# Refining a minibinder against a YdhG-like domain

The target was a YdhG-like domain-containing protein from Terriglobia, and the starting design a helical minibinder of 63 residues. All structures and outcomes were computed rather than measured, so every statement about binding is a prediction.

Target: MAAPVPPPNPEHLKFLAVYGPEITDLALAVRRLVMEEARGAVELIYDAYSAVASGYSFTGRPSDACIHIAVYAKWVNLGFTHGADLPDPQGILQGTGRQVRHIRIASVDDLKRPFVRKFVKAAVARAIRSDKPAAPASVVRAIYARRRRPL

Starting design: MTDEELKKALKNDEFANAAAVAGLDLDPVPEDFTPEEMEEFKEPLKEFLEEFVAEYEAEKAAQ

Structure prediction before any mutation:
């Protein structure tokens, strides 16, 4: 019943390729889960120093993104930008900031745990929205000059 | 920009959240990050702040 998740932006795939096939596939699996729940969000892509990152914002502003993904050499952080506000009675979410929390995803098995989609759904349900829907898009917001990547 | 200006900006929730979305949040710091890489990290974070301020000012000018 649900429409297919939009394919990744080709530049996003290019950035992810440096992580090799295992981490690339994991990052795309996390993306698929997020986009299945966050239908209509703008995907904001960053080729940043520490990570290839993407944010999922219904307004198109990065600070309004309910969810973000940060890809590292050996794992993917599934981030909840306002994660401190999400119900978490079992203390699963990680992070020491005022708002941002995350779950480390190191394998497909981590992604399959039921609490992962529950947190994604909760974040989407609380997401900042505007009167005008942002046009759906998958856009490269920035490519930074210095990037730390696997050798 | 200065390290002091960056510290001040990080107390602003909107900037800190946008930086995290952009992959500029080191929580946790990757275990193989060197002290040199920690210093290098400040440069892209300052670049992001300059872009963030520029976008804010452009939004105000368009009002």
């Amino acid at each position: 019943m649900a429409a297919p998740v939009p394919p990744p932006n080709p530049e996003h795939l290019k950035f992810l390729a440096v992580y090799g096939p295992e981490i690339t596939d994991l990052a795309l699996a996390v993306r698929r889960l997020v986009m299945e729940e966050a239908r209509g969000a703008v995907e904001l892509i960053y080729d940043a120093y520490s990570a290839v990152a993407s944010g999922y914002s219904f307004t198109g502003r990065p600070s309004d993104a309910c969810i973000h993904i940060a890809v590292y050499a050996k794992w993917v952080n599934l981030g909840f930008t306002h994660g401190a506000d999400l119900p978490d009675p079992q203390g699963i979410l990680q992070g020491t900031g005022r708002q941002v929390r995350h779950i480390r995803i190191a394998s497909v098995d981590d992604l399959k745990r039921p609490f992962v989609r529950k947190f994604v759904k909760a974040a989407v349900a609380r997401a900042i929205r505007s009167d005008k829907p942002a046009a759906p898009a998958s856009v490269v917001r920035a490519i930074y000059a210095r990037r730390r990547r696997p050798l | 920009m200065t390290d002091e200006e960056l510290k001040k900006a990080l107390k602003n929730d909107e900037f800190a959240n946008a930086a995290a979305v952009a992959g500029l949040d080191l929580d946790p710091v990757p275990e193989d990050f060197t002290p040199e890489e920690m210093e290098e990290f400040k440069e892209p974070l300052k670049e992001f702040l300059e872009e963030f301020v520029a976008e804010y000012e452009a939004e105000k000018a368009a009002q």

The binder's second helix lay against target Tyr46, Pro62, Ser63 and His68. The following loop ran past target Thr96 toward Arg148, and the third helix covered target Tyr49 and Tyr144.

## 1. A20L

A20L, in the second helix, was predicted to destabilize the complex. Binder Ala20 had rested against target Val100, and the leucine candidate could not be placed reliably, perhaps because of the added bulk.

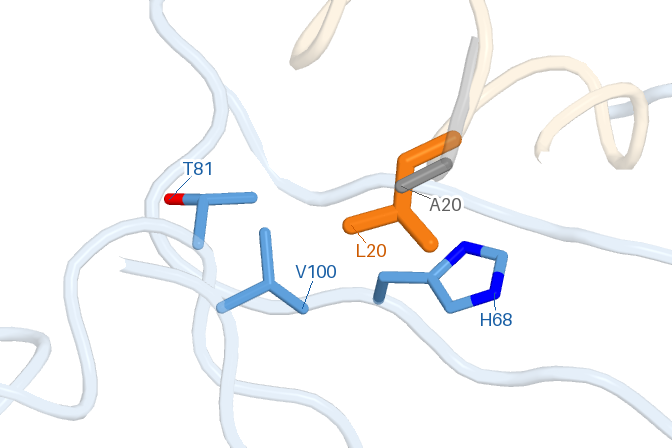
A20L near target His68, Thr81 and Val100, with the old side chain gray, the new orange and target residues blue. In every panel, a dashed line is a polar contact in that particular model; a bond that most other predictions lack is treated as absent in the text.

## 2. E37F

With E37F in the third helix, the modelled interaction got weaker. Binder Glu37 had formed a salt bridge with target Arg148, whereas phenylalanine found no lasting partner. Binder Glu40 took over that bridge, but Asp27 lost its hydrogen bonds to target Thr96.

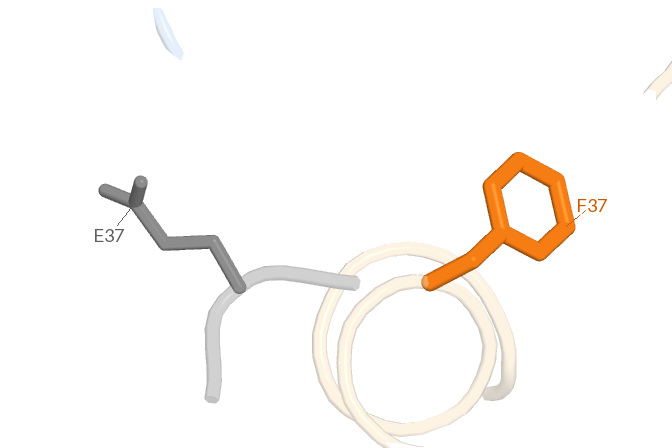
E37F, with the old binder laid onto the new pose.

## 3. E14V/A20L/E40D

E14V/A20L/E40D ranked worse. Binder Val14 gave up glutamate's salt bridge to target Arg61 and hydrogen bond to Ser63. Leucine now fitted against target His68 and Val100, while binder Asp40 traded a hydrogen bond to target Tyr49 for a salt bridge with Arg146. No single substitution could be blamed.

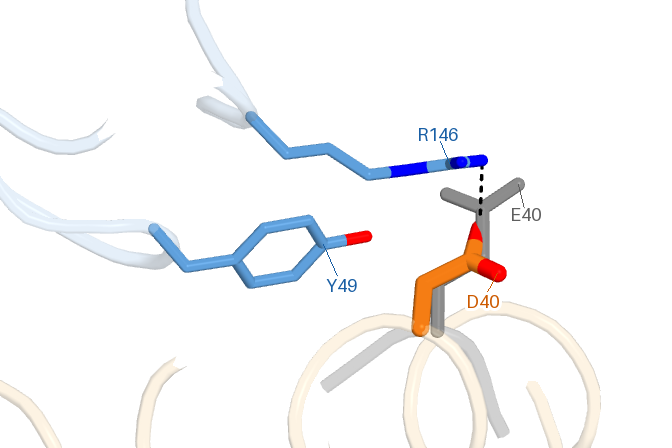
E40D beside target Tyr49 and Arg146.

## 4. A18E

A18E was predicted to be deleterious. Binder Ala18 had nestled against target Pro62 and Ser63, probably too snugly for a long, charged replacement, and the candidate had no dependable pose.

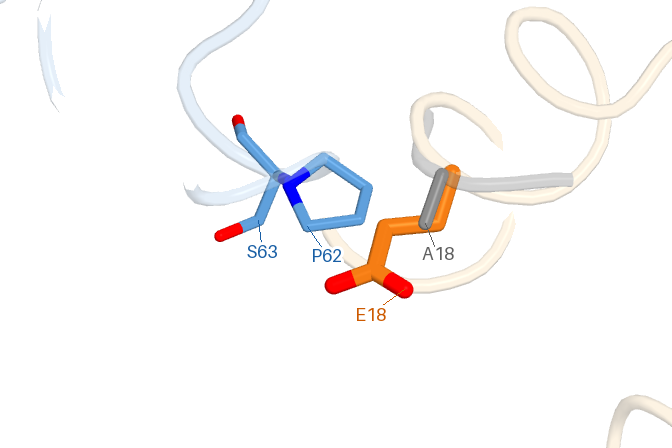
A18E beside target Pro62 and Ser63.

## 5. E14Q

E14Q was predicted to be neutral and was not kept. Glutamine preserved the hydrogen bond to target Ser63 but lost the salt bridge to Arg61, suggesting that the charge mattered little.

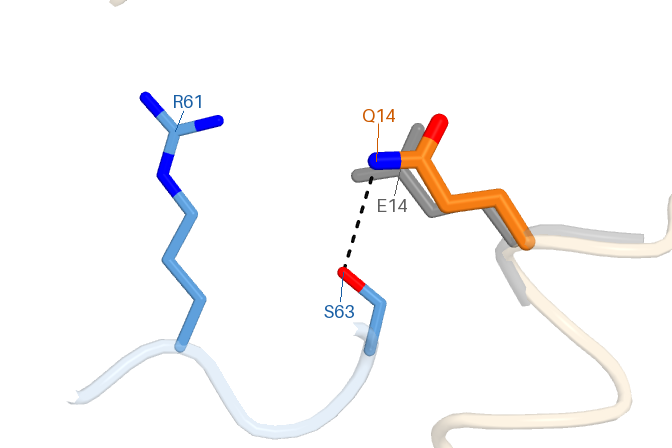
E14Q beside target Arg61 and Ser63.

## 6. G23N

G23N made the design far less likely to bind, by the model. Binder Gly23, in the loop, had skimmed target Ala48, Ser50, Ala51 and Ala53. With asparagine the docking became uncertain; the turn may need glycine's smallness or backbone freedom.

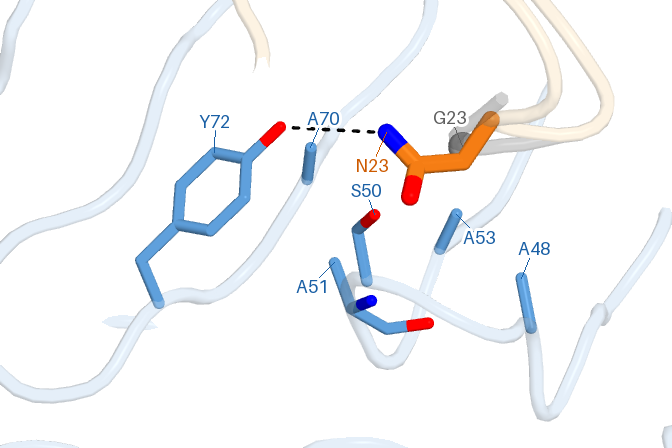
G23N near target Ala48, Ser50, Ala51 and Ala53.

## 7. P28E

P28E was predicted to stabilize the complex and became the running best. Binder Pro28, in the loop, had only grazed target His102. Glutamate lay against it, hydrogen-bonded to target His68 and Asn77, and made a backbone hydrogen bond to Tyr72. A carboxylate plausibly suits this cluster of hydrogen-bond donors. Nearby, binder Pro30 settled against target Trp75.

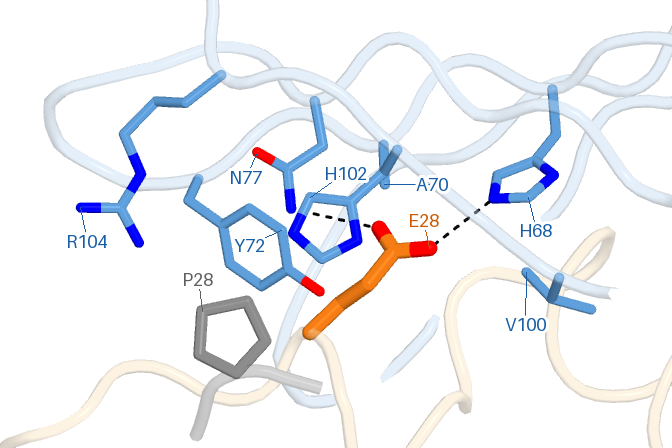
P28E among target His68, Tyr72, Asn77 and His102.

## 8. N17F/E28I/E51K

N17F/E28I/E51K ranked far worse and gave no trustworthy pose. Isoleucine could not reproduce the side-chain hydrogen bonds of binder Glu28, and phenylalanine replaced an asparagine that touched target Thr81 and hydrogen-bonded to Gln99. Binder Glu51 had no stable contact to lose.

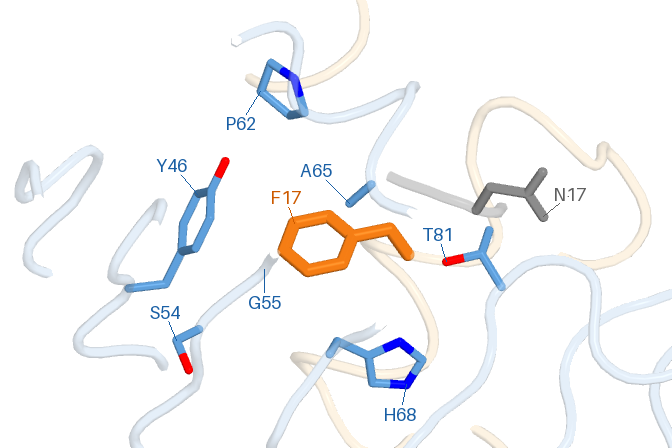
N17F near target Pro62, His68 and Thr81.

## 9. D25N/E31T

The modelled interaction weakened with the loop substitutions D25N/E31T. Binder residue 25 merely brushed target Val100 either way, while Thr31 lost glutamate's salt bridge to target Arg104. That loss was the likelier cause, though it was not isolated.

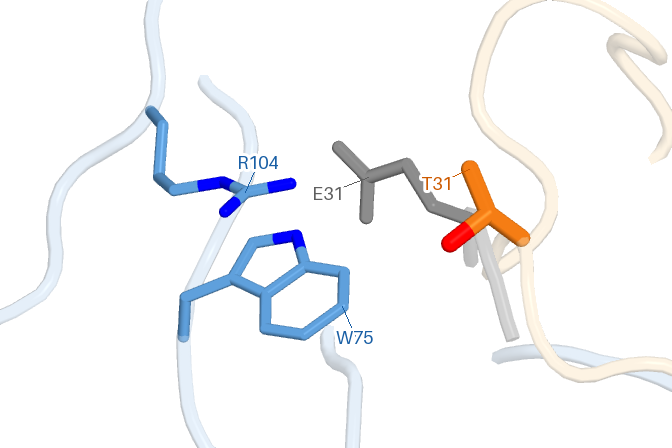
E31T near target Trp75 and Arg104.

## 10. E31T/D32W

E31T/D32W was predicted to be strongly deleterious, and its placement was unresolved. The glutamate paired with target Arg104 was again removed. Binder Asp32 had no persistent contact in the running best, so any further harm may have come from tryptophan's bulk in the loop.

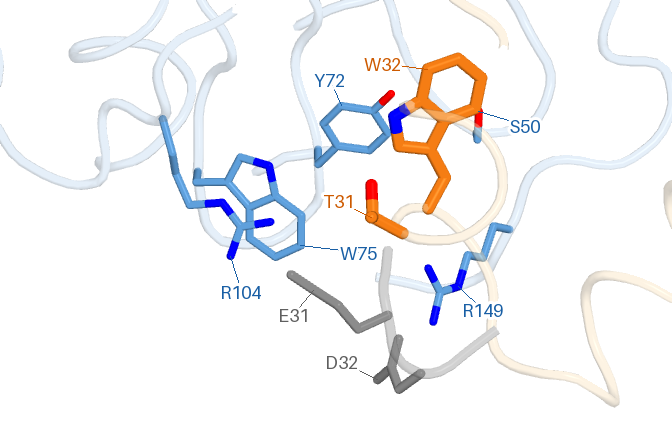
D32W and E31T laid onto the earlier pose, near target Tyr72, Trp75 and Arg104.

## 11. E40D/K42I/P44Q

E40D/K42I/P44Q ranked better, and all three third-helix substitutions were carried forward. Binder Asp40 kept the hydrogen bond to target Tyr49 and added a salt bridge with Arg146. Binder Gln44 retained proline's packing against target Tyr49 and Tyr144, while its amide hydrogen-bonded to the backbone of Tyr49 and Arg146. Binder residue 42 stayed off the interface. The new polar contacts may explain the gain, but E40D had also appeared in a losing candidate.

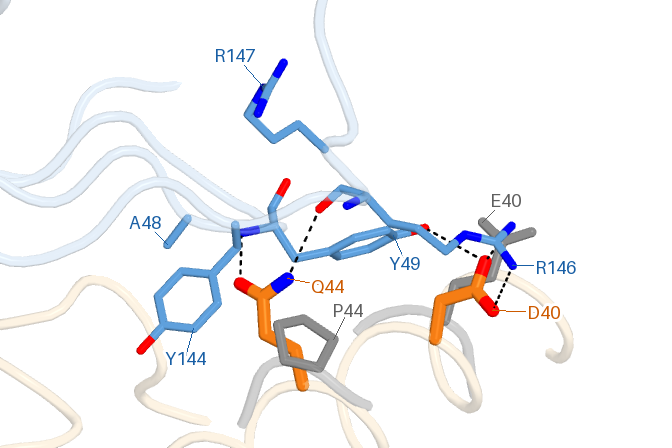
P44Q and E40D beside target Tyr49, Tyr144 and Arg146.

## 12. N17S/D25R

N17S/D25R strengthened the modelled interaction and became the running best. Binder Ser17 kept asparagine's contact with target Thr81 and added Ser63. Where aspartate had hardly reached target Val100, binder Arg25 lay along it, hydrogen-bonding to its backbone and to His102. Arginine's reach and donor groups probably helped, though credit belonged to the pair.

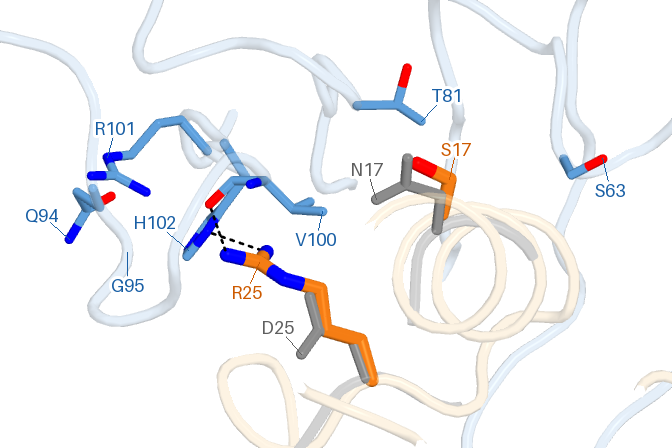
N17S and D25R near target Ser63, Thr81, Val100 and His102.

## 13. L24W/D32E

L24W/D32E was predicted to destabilize the complex substantially. Binder Trp24 extended leucine's contact with target Ala48 to Tyr49 and Tyr144. However, binder Glu32 held target Arg148 by a backbone hydrogen bond instead of aspartate's salt bridge, and second-helix contacts were rearranged. These changes did not clearly explain so large a drop.

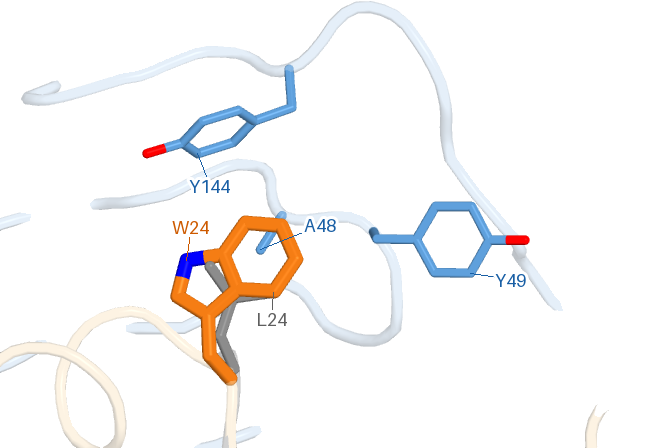
L24W beside target Ala48, Tyr49 and Tyr144.

## 14. V21I/E28F/P30V

By the model, V21I/E28F/P30V was much less likely to bind. No convincing pose emerged. The substitutions enlarged binder Val21, which met target Tyr46 and Gly55, removed the Glu28 carboxylate, and replaced the proline resting on target Tyr72 and Trp75. Any could have contributed.

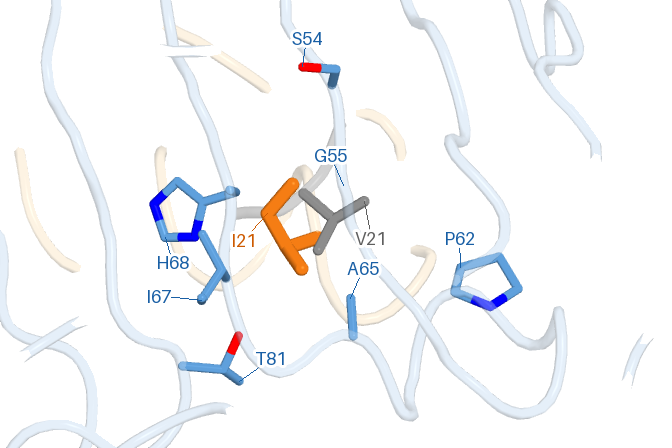
V21I near target Gly55, Pro62 and His68.

## 15. R25D/D27E/F52E

R25D/D27E/F52E ranked far worse, and the binder shifted on the target. Binder Asp25 left target Val100 and His102 for Tyr46, Pro62, Ser63 and Arg141, while Glu27 lost aspartate's bonds to Thr96. Binder residue 52, in the third helix, exchanged packing against target Pro62 and Ser63 for hydrogen bonds to Ser50 and Tyr72. The new contacts apparently could not compensate.

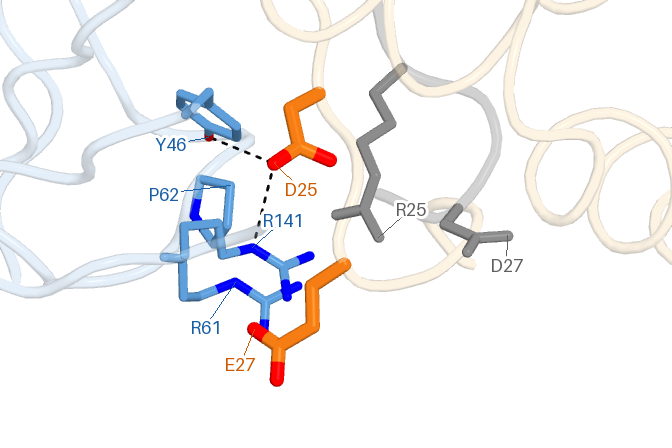
R25D and D27E near target Tyr46, Pro62 and Arg141, with the old binder laid onto the new pose.

## 16. S17G/V21S/A22F

The modelled interaction got much weaker with S17G/V21S/A22F. Binder Gly17 and Ser21 made only glancing contacts, replacing firmer ones with target Ser63, Thr81, Tyr46 and Gly55. Binder Phe22 spread beyond target Tyr46 to Leu44, Pro62 and Arg141, but seemingly could not offset the loosened helix face.

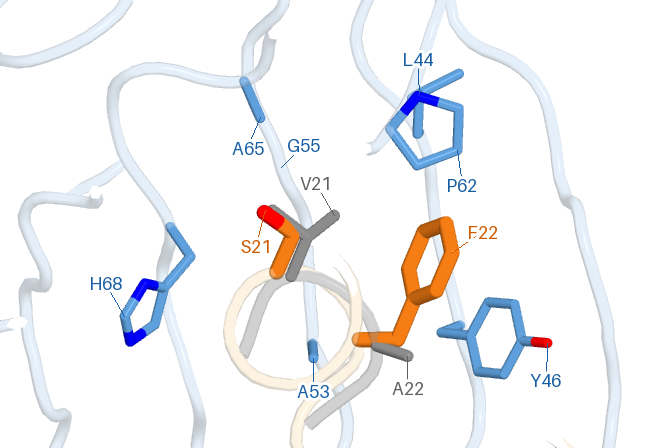
V21S and A22F near target Leu44, Tyr46, Gly55 and Pro62.

## 17. D27E/E28F

D27E/E28F was predicted to be markedly deleterious, with no credible binding arrangement. It lengthened the aspartate bonded to target Thr96 and put a nonpolar ring in place of the glutamate bonded to target His68 and Asn77, probably disturbing neighbouring loop anchors.

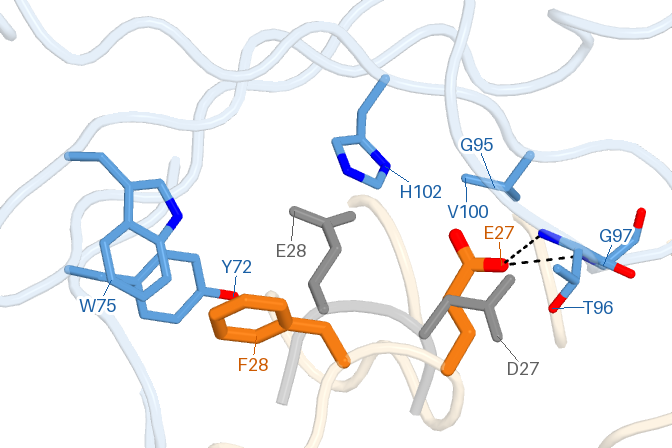
E28F and D27E near target Tyr72, Thr96 and His102.

## 18. V21P/E37Y/F52R

V21P/E37Y/F52R ranked far worse and could not be docked with confidence. Proline may have distorted the second helix, tyrosine removed the charge paired with target Arg148, and arginine replaced the ring lying against target Pro62 and Ser63. Their effects could not be separated.

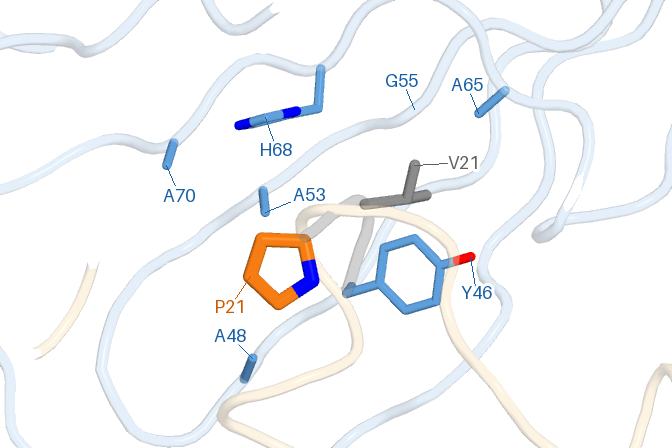
V21P near target Tyr46, Gly55 and His68.

## The final design and what the target wants

Candidate 12 was the overall best, carrying N17S/D25R/P28E/E40D/K42I/P44Q. It ranked far better than the start, with a confidently predicted interface.

Final design: MTDEELKKALKNDEFASAAAVAGLRLDEVPEDFTPEEMEDFIEQLKEFLEEFVAEYEAEKAAQ

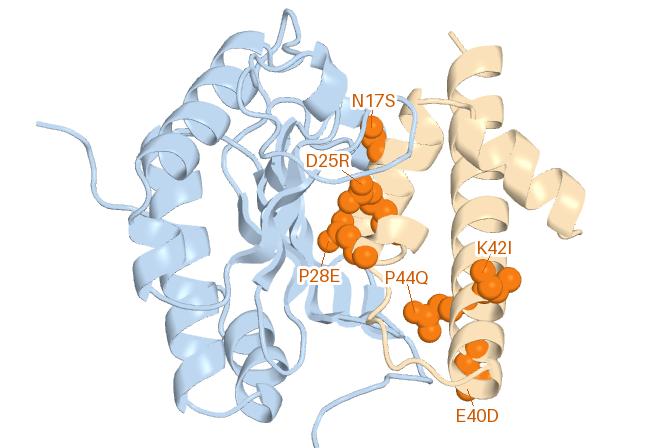
The final complex, with the target pale blue, the binder pale orange and substituted side chains as orange spheres.

Along the second helix and its exit, the predictions favor compact binder residues: Ala18 against target Pro62, Ala20 against His68, Val21 against Tyr46 and Gly55, and glycine at the turn.

In the loop they favor well-placed polar groups. Binder Glu28, the only improvement isolated, bonded to target His68 and Asn77. Around it, binder Arg25 reached target Val100 and His102, Asp27 held Thr96, and Glu31 paired with Arg104.

Further along, they favor acids at binder positions 32, 37 and 40 facing target Arg148 and Arg146, and a glutamine at 44 to bond with the target backbone. Binder Phe33 and Phe41 supplied aromatic packing against target Tyr49, and Phe52 against Pro62, although their contributions were never tested alone.

The predictions argue against enlarging binder positions 18, 20 and 23 or putting an aromatic ring at 37. Hydrophobic residues at 28 also fared badly, though always alongside other substitutions.